# Substitutions in a minibinder against a TIM barrel protein

The target is a TIM barrel protein from Eubacteriales, possibly a single domain of it.

Target sequence: MKESIHRYFKIGTIQWMSYPGVPVLDTLRKLASDDFFDAIELSQIQNSVERAQAKKLLEQANVTVCYGAQPRLLGPGLNPKALDESEREQAERTLLEAVDEAEYLGAGGIVFLAGKWEAETKEQTYIQLLKTTRKVCSYAAKKGMFVEL

Starting minibinder sequence: MTIVVRPLRRADSRFLRIRAYVREDGEPYGFILEIDLDMSAEELAEAFRLLDSVIEQAKRRVRRFRRQ

The two are predicted to dock like this:
């Protein structure tokens, strides 16, 4: 005897992994019209007109909005635990921008990945990651938003 | 298959989020599953038994969209 899976799960899909090569708004229209998905995770939408249209579409569809910041880090090769302070600060600024965009799109917070660990520098890079994470979490908390790692 | 789990057991949270990454035939898929931890032990056990099926169903929905 099988129960409806939505009894047990809220189910979301990651927008840029749902329909590769399709523009963000076209993907969102398809996903928002599919009642199988309760949530849609977005990342950076560089075009401000498209971003505004996405916000409207998400509001009208009444879906839960999630935000993944990893593409913002991986695309330009930014490392939130870089030993070089200037490089670490660049990753930090990018994550603060991710918090702002997530807020605009109606997401409750952001998620990002810590990156690769090397045994020889693990302790030093851990300190750098804490520095970045504390600042990003402090900024998000002022907006009532969470940060996930 | 890679699954990333974030426990949300802060004072005001009762939900567990699972990020599921799936790769099949060179095609990547990514999903977020949220489970209400206030369910009974029996309900939670059933949810975990259904986990693979949920991921497979979600994958098929996205795959259908890709072919349209």
């Amino acid at each position: 005897m099988k129960e409806s899976i939505h009894r047990y799960f809220k189910i979301g899909t990651i927008q840029w992994m749902s329909y590769p090569g399709v523009p963000v708004l076209d993907t969102l229209r398809k996903l928002a019209s599919d009642d199988f998905f309760d949530a849609i995770e977005l990342s950076q939408i560089q075009n401000s007109v498209e971003r505004a249209q996405a916000k409207k579409l998400l509001e009208q569809a009444n879906v839960t909005v999630c935000y993944g910041a990893q593409p913002r880090l991986l695309g330009p090769g930014l490392n939130p635990k870089a030993l070089d302070e200037s490089e670490r600060e660049q990753a930090e600024r990018t994550l603060l921008e991710a918090v702002d965009e997530a807020e605009y799109l109606g997401a409750g917070g952001i998620v990002f990945l810590a990156g690769k660990w090397e045994a020889e520098t693990k302790e030093q890079t851990y300190i750098q990651l804490l520095k970045t994470t504390r600042k990003v979490c402090s900024y998000a908390a002022k907006k009532g938003m969470f940060v996930e790692l | 298959m890679t699954i990333v789990v974030r426990p949300l057991r802060r004072a005001d949270s009762r939900f567990l989020r699972i990020r599921a990454y799936v790769r099949e035939d060179g095609e990547p898929y990514g999903f977020i599953l949220e489970i209400d931890l206030d369910m009974s032990a029996e309900e939670l056990a059933e949810a975990f038994r259904l986990l693979d099926s949920v991921i497979e169903q979600a994958k098929r929905r996205v795959r259908r969209f890709r072919r349209q």

All structures and outcomes below are computational predictions, and none has been tested by experiment.

## Met39Thr/Phe65Tyr

The binder substitutions Met39Thr/Phe65Tyr are predicted to be deleterious relative to the parent, meaning the best design so far, here the starting one. In the parent, loop residue Met39 rests against target Tyr8, and helix residue Phe65 against target Asp34. Threonine shortens one side chain and tyrosine adds a hydroxyl to the other. The variant has no reliable bound model, so neither can be singled out, and the parent is kept.

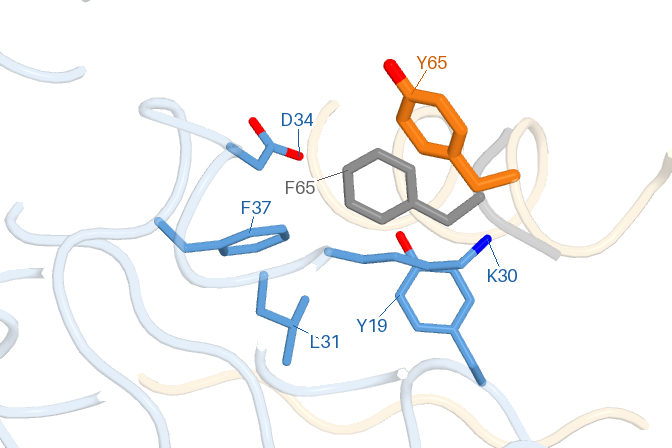
Phe65Tyr near target Tyr19, Lys30, Leu31, Asp34 and Phe37, with the old side chain in gray, the new one in orange and target residues in blue. Only one of the repeated predictions is pictured each time, with dashes for its possible hydrogen bonds; only those that persist from model to model count as bonds in the text.

## Arg19Ile/Leu51Ile/Arg61Pro

Arg19Ile/Leu51Ile/Arg61Pro is expected to reduce affinity sharply. Arg19, on the binder's second strand, forms a salt bridge with target Glu41. In the binder's helix, Leu51 touches target Phe9, while Arg61 pairs with target Asp34 and lies against Phe36 and Phe37. The variant removes both positive charges and puts a proline, which cannot donate a backbone hydrogen bond, into the helix. Any of these changes could matter, and no dependable pose emerges to tell them apart.

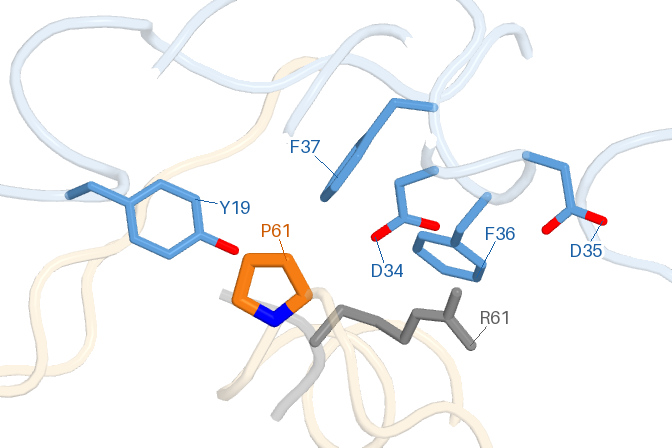
Arg61Pro with target Tyr19, Asp34, Asp35, Phe36 and Phe37.

## Val54Leu

With Val54Leu, predicted binding is reduced. The parent's valine points from the helix into a hydrophobic cluster of target Ile5, Phe9 and Ile11. Leucine is just as nonpolar but reaches farther, so crowding is a plausible cause, although the complex is too uncertain to show it.

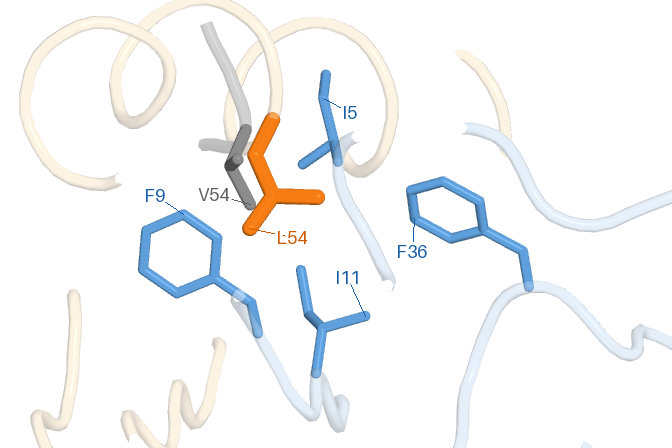
Val54Leu among target Ile5, Phe9, Ile11 and Phe36.

## Glu43Trp

Glu43Trp is predicted to be neutral. Glu43, early in the binder's helix, makes a salt bridge with target Arg7 and touches Tyr8. Tryptophan keeps only the Tyr8 contact, and binder Met39 loses its own contact with that ring. Either the salt bridge contributes little or the larger aromatic surface offsets its loss. The parent stays.

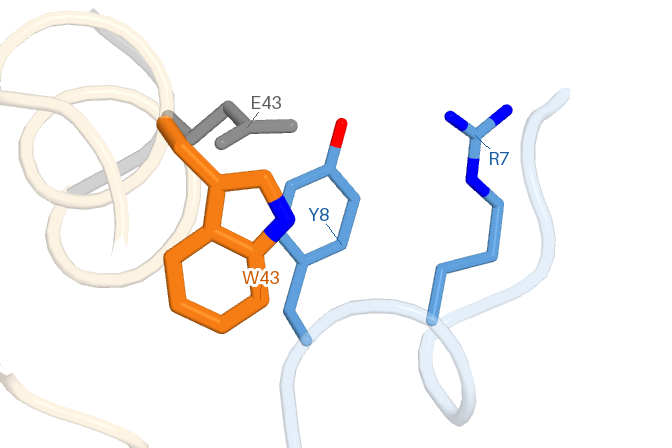
Glu43Trp beside target Arg7 and Tyr8.

## Arg19Ala

Arg19Ala gives a large predicted loss. Alanine has neither the reach nor the charge to pair with target Glu41, and the variant cannot be placed on the target with any certainty. This single substitution suggests that the arginine is an anchor, and its removal may also account for much of the loss with Arg19Ile/Leu51Ile/Arg61Pro.

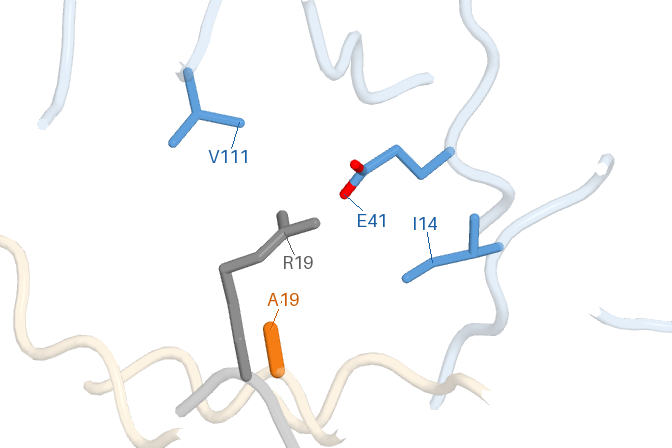
Arg19Ala with target Ile14, Glu41 and Val111.

## Glu34Phe

Glu34Phe is expected to enhance affinity. Position 34 lies on the binder's third strand, which pairs with a target strand, and its backbone hydrogen bond to target Lys10 survives the change. The phenyl ring adds side-chain contact with target Lys10 and Ala39, probably helping by covering nonpolar surface, which even lysine offers along its stem. Elsewhere, binder Arg17 gains contact with target Phe146, while binder Ile32 loses its packing against target Gly12. This variant becomes the parent.

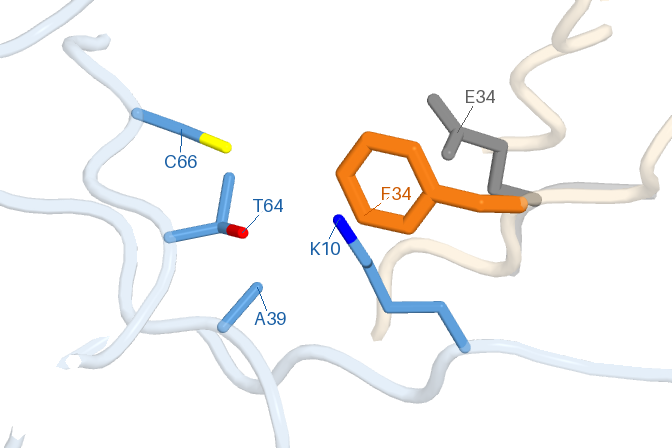
Glu34Phe with target Lys10, Ala39, Thr64 and Cys66.

## Phe34Gly/Phe65Met

Predicted binding is reduced for Phe34Gly/Phe65Met. Glycine keeps the backbone bond to target Lys10 but gives up the ring's contacts with Lys10 and Ala39, and its flexibility generally suits strands poorly. In the helix, Phe65 touches target Tyr19 and Asp34, whereas methionine reaches Thr13, Ser18, Tyr19, Leu31 and Phe37. A wider set of contacts is evidently no guarantee of a gain, though the two effects cannot be separated.

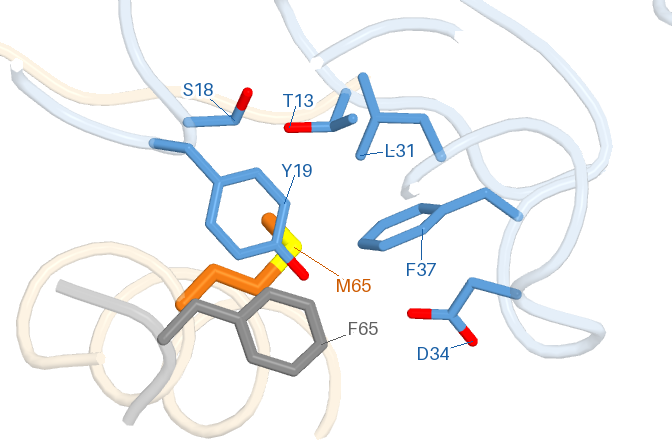
Phe65Met with target Thr13, Ser18, Tyr19, Leu31, Asp34 and Phe37, the old binder overlaid on the new pose.

## Tyr21Trp/Phe31Tyr/Met39Arg

The combination Tyr21Trp/Phe31Tyr/Met39Arg is predicted to be deleterious. On the second strand, tryptophan meets target Ile14 and Met17 just as tyrosine does. In the loop, Arg39 retains contact with target Tyr8 and adds a hydrogen bond to the backbone of Arg7. The clearest loss of contact is on the third strand, where Phe31 sits against target Thr13 and Phe37 but tyrosine only grazes Gly12 and Ile14. Its hydroxyl may fit poorly there, though this variant does not isolate it.

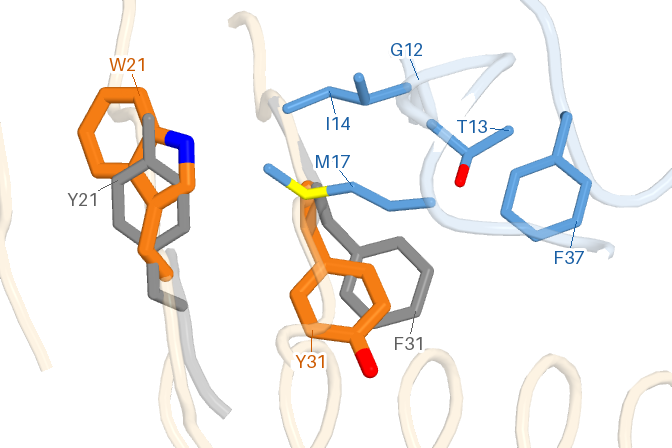
Phe31Tyr and Tyr21Trp with target Gly12, Thr13, Ile14, Met17 and Phe37.

## Phe31Leu

Phe31Leu alone gives a predicted loss. Leucine also fails to hold target Thr13 and Phe37, merely brushing Ile11 and Gly12. At the end of the helix, binder Arg66 loses its hydrogen bonds to the backbone of target Met17 and Ser18. Taken with the tyrosine variant, this suggests that the site prefers the size and flat shape of an unsubstituted phenyl ring.

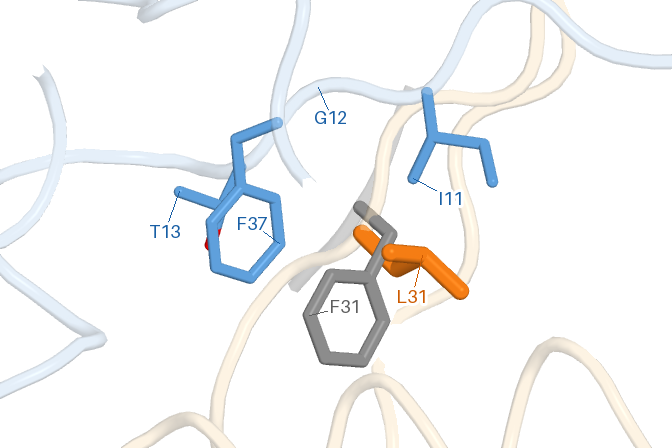
Phe31Leu with target Ile11, Gly12, Thr13 and Phe37.

## Leu33Trp

Leu33Trp is expected to reduce affinity greatly. Leu33 projects from the third strand onto target Phe9 and Ile11, right beside the backbone pairing. No trustworthy complex is obtained with tryptophan. Its double ring may be too bulky to fit without pushing the paired strands apart.

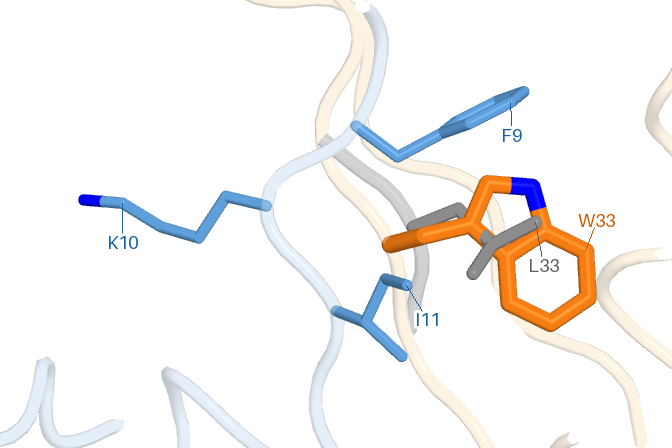
Leu33Trp next to target Phe9, Lys10 and Ile11.

## Met39Arg/Arg61Ala

For Met39Arg/Arg61Ala, predicted binding is improved. Arg39 keeps methionine's contact with target Tyr8 and hydrogen-bonds to the backbone of target Arg7, despite bringing like charges close together. Ala61 gives up the salt bridge to target Asp34 and sits against Phe36 and Phe37. Binder Ala58 and Val62 gain contacts with target Phe37 and Tyr19, respectively, so the small, helix-favoring alanine may let the helix settle more closely.

Met39Arg has now appeared in both a predicted loss and a predicted gain, and neither substitution is tested alone. Both pass into the new parent.

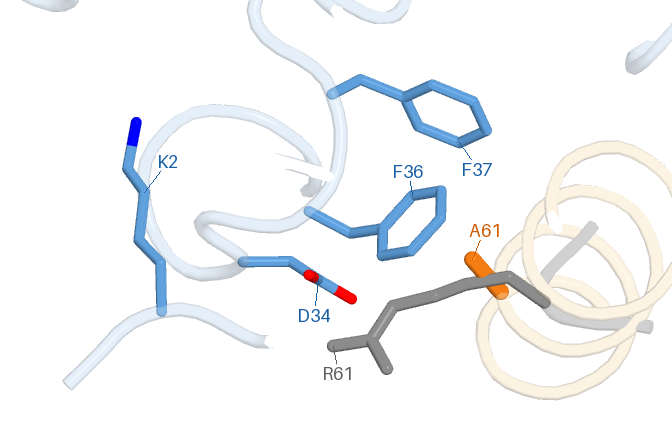
Arg61Ala with target Lys2, Asp34, Phe36 and Phe37.

## Val54Ala

Val54Ala is predicted to be deleterious. Alanine still touches target Ile5 and Phe9 but no longer reaches Ile11, and binder Phe31, Ala47 and Ala58 each lose some target contact. Since both leucine and alanine fare worse than valine, this hydrophobic cluster appears to select for size and shape.

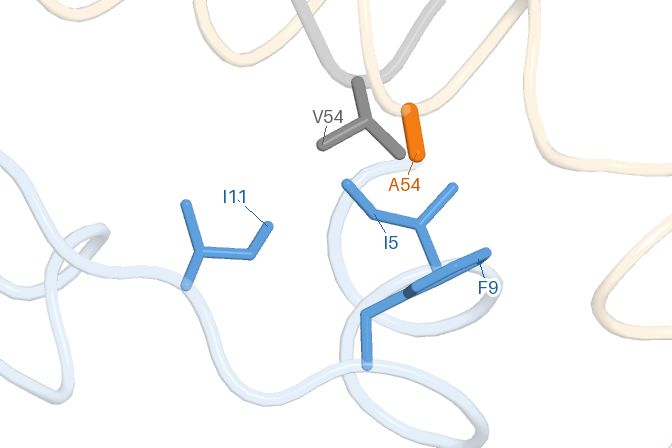
Val54Ala with target Ile5, Phe9 and Ile11.

## Glu46Gln

Glu46Gln leaves predicted binding essentially unchanged. Both side chains extend from the helix to lie along target Tyr8. Glutamine preserves the shape while removing the charge, which suggests that the charge matters little here. The parent keeps its glutamate.

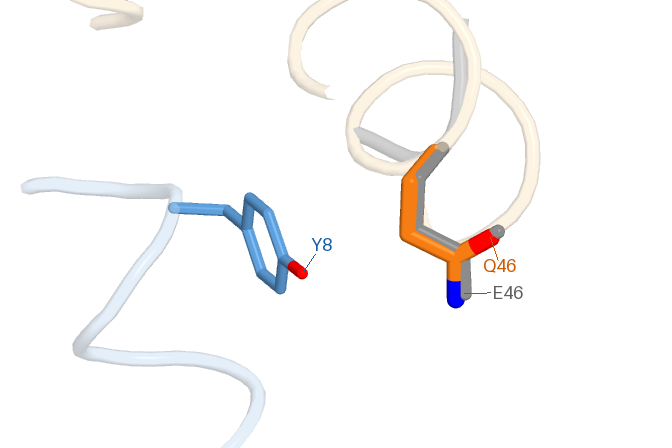
Glu46Gln beside target Tyr8.

## Phe34Gln

Phe34Gln brings a large predicted loss. The binder shifts on the target, and position 34 loses both its backbone bond to target Lys10 and its packing with Lys10 and Ala39, ending up by Ile14 and Met17. Binder Ile32 also leaves target Cys66. Removing the ring may loosen the strand's register, but the similarly shaped glutamate holds the Lys10 bond in the starting design, so polarity alone does not explain the shift.

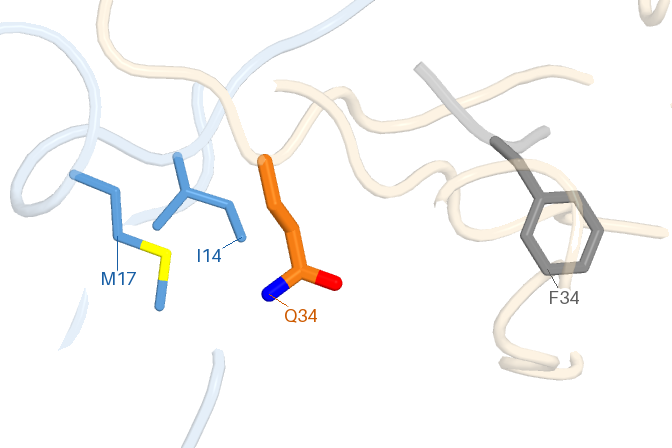
Phe34Gln with target Ile14 and Met17, the old binder overlaid on the new pose.

## Arg17Lys

Arg17Lys is predicted to be neutral. On the second strand, arginine pairs with target Glu148 and leans on Phe146. Lysine maintains the salt bridge, while binder Arg10 takes over the contact with Phe146. Either positive side chain seems adequate, and the parent retains arginine.

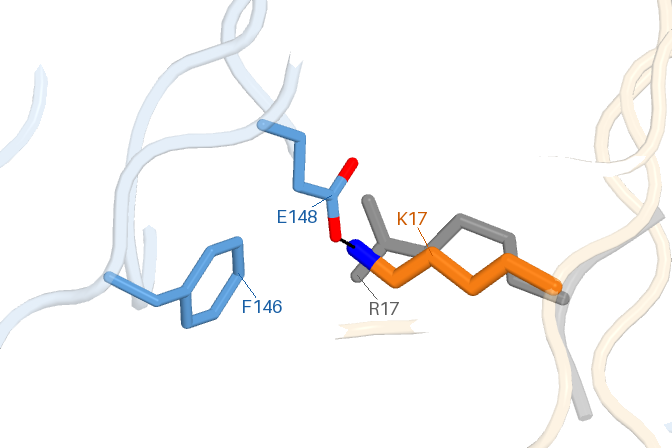
Arg17Lys with target Phe146 and Glu148.

## Leu33Phe

Leu33Phe is expected to enhance affinity. Phenylalanine meets the same target residues as leucine, Phe9 and Ile11. Binder Leu50 gains contact with target Phe9, while binder Arg39 loses contact with target Tyr8. A single ring probably fills this hydrophobic site more fully than leucine without the excess bulk of tryptophan. The variant is carried forward as the parent.

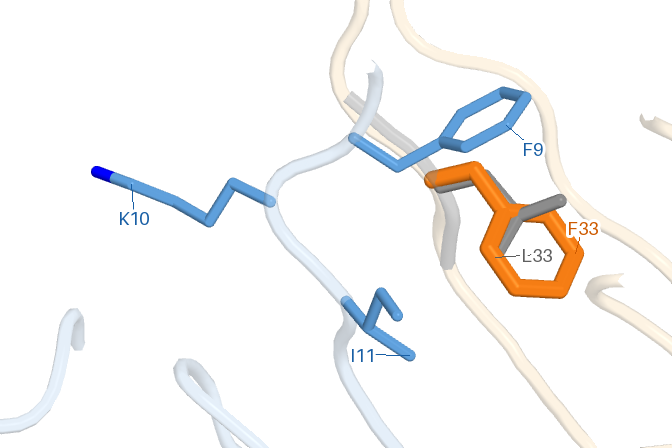
Leu33Phe next to target Phe9, Lys10 and Ile11.

## Phe34Leu

With Phe34Leu, predicted binding is reduced. Leucine preserves the backbone bond and side-chain contact with target Lys10 but falls short of Ala39. The salt bridges from binder Glu43 to target Arg7 and from binder Arg64 to target Asp34 also disappear. In this parent, the ring's longer reach appears to supply something that hydrophobicity alone does not.

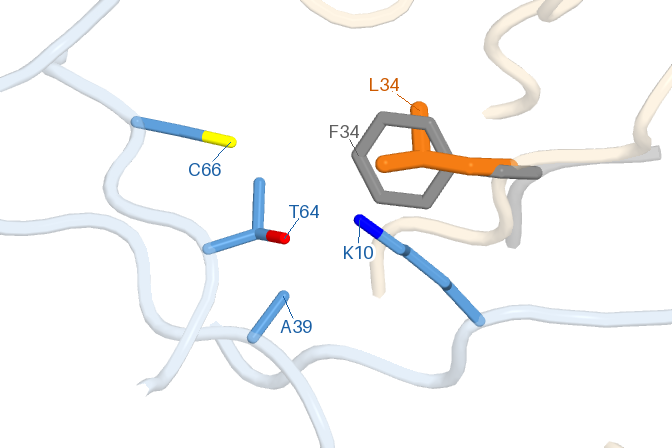
Phe34Leu with target Lys10, Ala39, Thr64 and Cys66.

## Val4Arg

Val4Arg is predicted to be neutral. Position 4 is on the binder's first strand, and neither valine nor arginine makes a lasting contact with the target. That probably explains why so large a chemical change has little effect. The parent is unchanged.

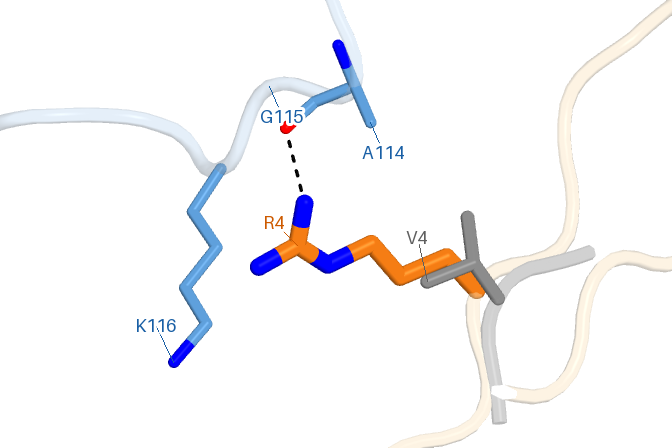
Val4Arg with target Ala114, Gly115 and Lys116.

## Phe15Tyr/Phe34Asp/Phe65Leu

Phe15Tyr/Phe34Asp/Phe65Leu is predicted to be beneficial. On the second strand, Tyr15 lightly touches target Phe146, where phenylalanine has no stable contact. Binder Asp34 keeps the backbone bond to target Lys10 but loses the ring's packing. Its negative charge could suit that lysine, although no salt bridge is seen.

In the helix, Phe65 lies against target Tyr19, Val22, Thr27 and Lys30. Leucine instead contacts target Tyr19, Lys30, Asp34 and Phe37, and forms a backbone hydrogen bond with Lys30. Binder Gln68 also bonds to target Lys30, and binder Arg19 gains a salt bridge to target Glu148.

These additions may outweigh the loss of the ring at position 34, but no substitution can be credited individually. All three are kept.

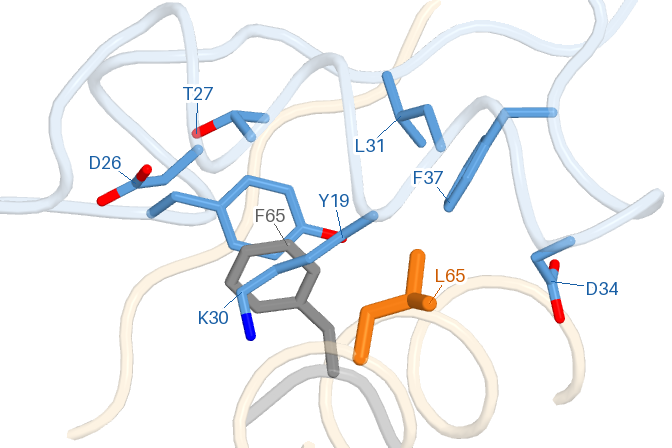
Phe65Leu with target Tyr19, Asp26, Thr27, Lys30, Leu31, Asp34 and Phe37.

## The final design

This last variant is the best overall, with a confidently modelled interface and a large predicted gain over the starting design. Its net changes are Phe15Tyr/Leu33Phe/Glu34Asp/Met39Arg/Arg61Ala/Phe65Leu.

Final sequence: MTIVVRPLRRADSRYLRIRAYVREDGEPYGFIFDIDLDRSAEELAEAFRLLDSVIEQAKRAVRRLRRQ

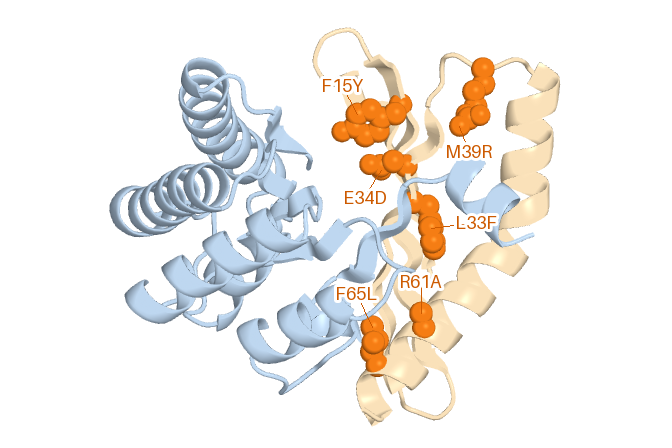
The whole final complex, with the target in pale blue, the binder in pale orange and side chains that differ from the start as orange spheres.

## What this target wants from a binder

The predictions favor a binder strand, here positions 30 to 34, whose backbone pairs with target Lys10, Gly12 and Ile14. Phenylalanine is preferred at binder position 31, against target Thr13 and Phe37, and at 33, against target Phe9 and Ile11. At 34, phenylalanine outperforms glutamate, glutamine and leucine in single substitutions, yet aspartate serves in the best combination, so the ring is helpful but not essential.

On the neighboring strand, the predictions favor positive charge facing target Glu41 and Glu148. Binder Arg19 appears especially important, while position 17 accepts arginine or lysine.

Along the helix, the models favor closely fitted nonpolar side chains, notably valine at binder position 54 against target Ile5, Phe9 and Ile11. Ala61 and Leu65 near target Phe37, and loop residue Arg39 by target Arg7, are supported only in combination. Binder positions 4, 43 and 46 tolerate the changes tried.

The predictions argue against removing binder Arg19, placing leucine at 31 or tryptophan at 33, using glutamine or leucine at 34, and enlarging or shrinking Val54. Tyrosine at 31, glycine at 34 and proline at 61 also warrant caution, though each appears only alongside other substitutions.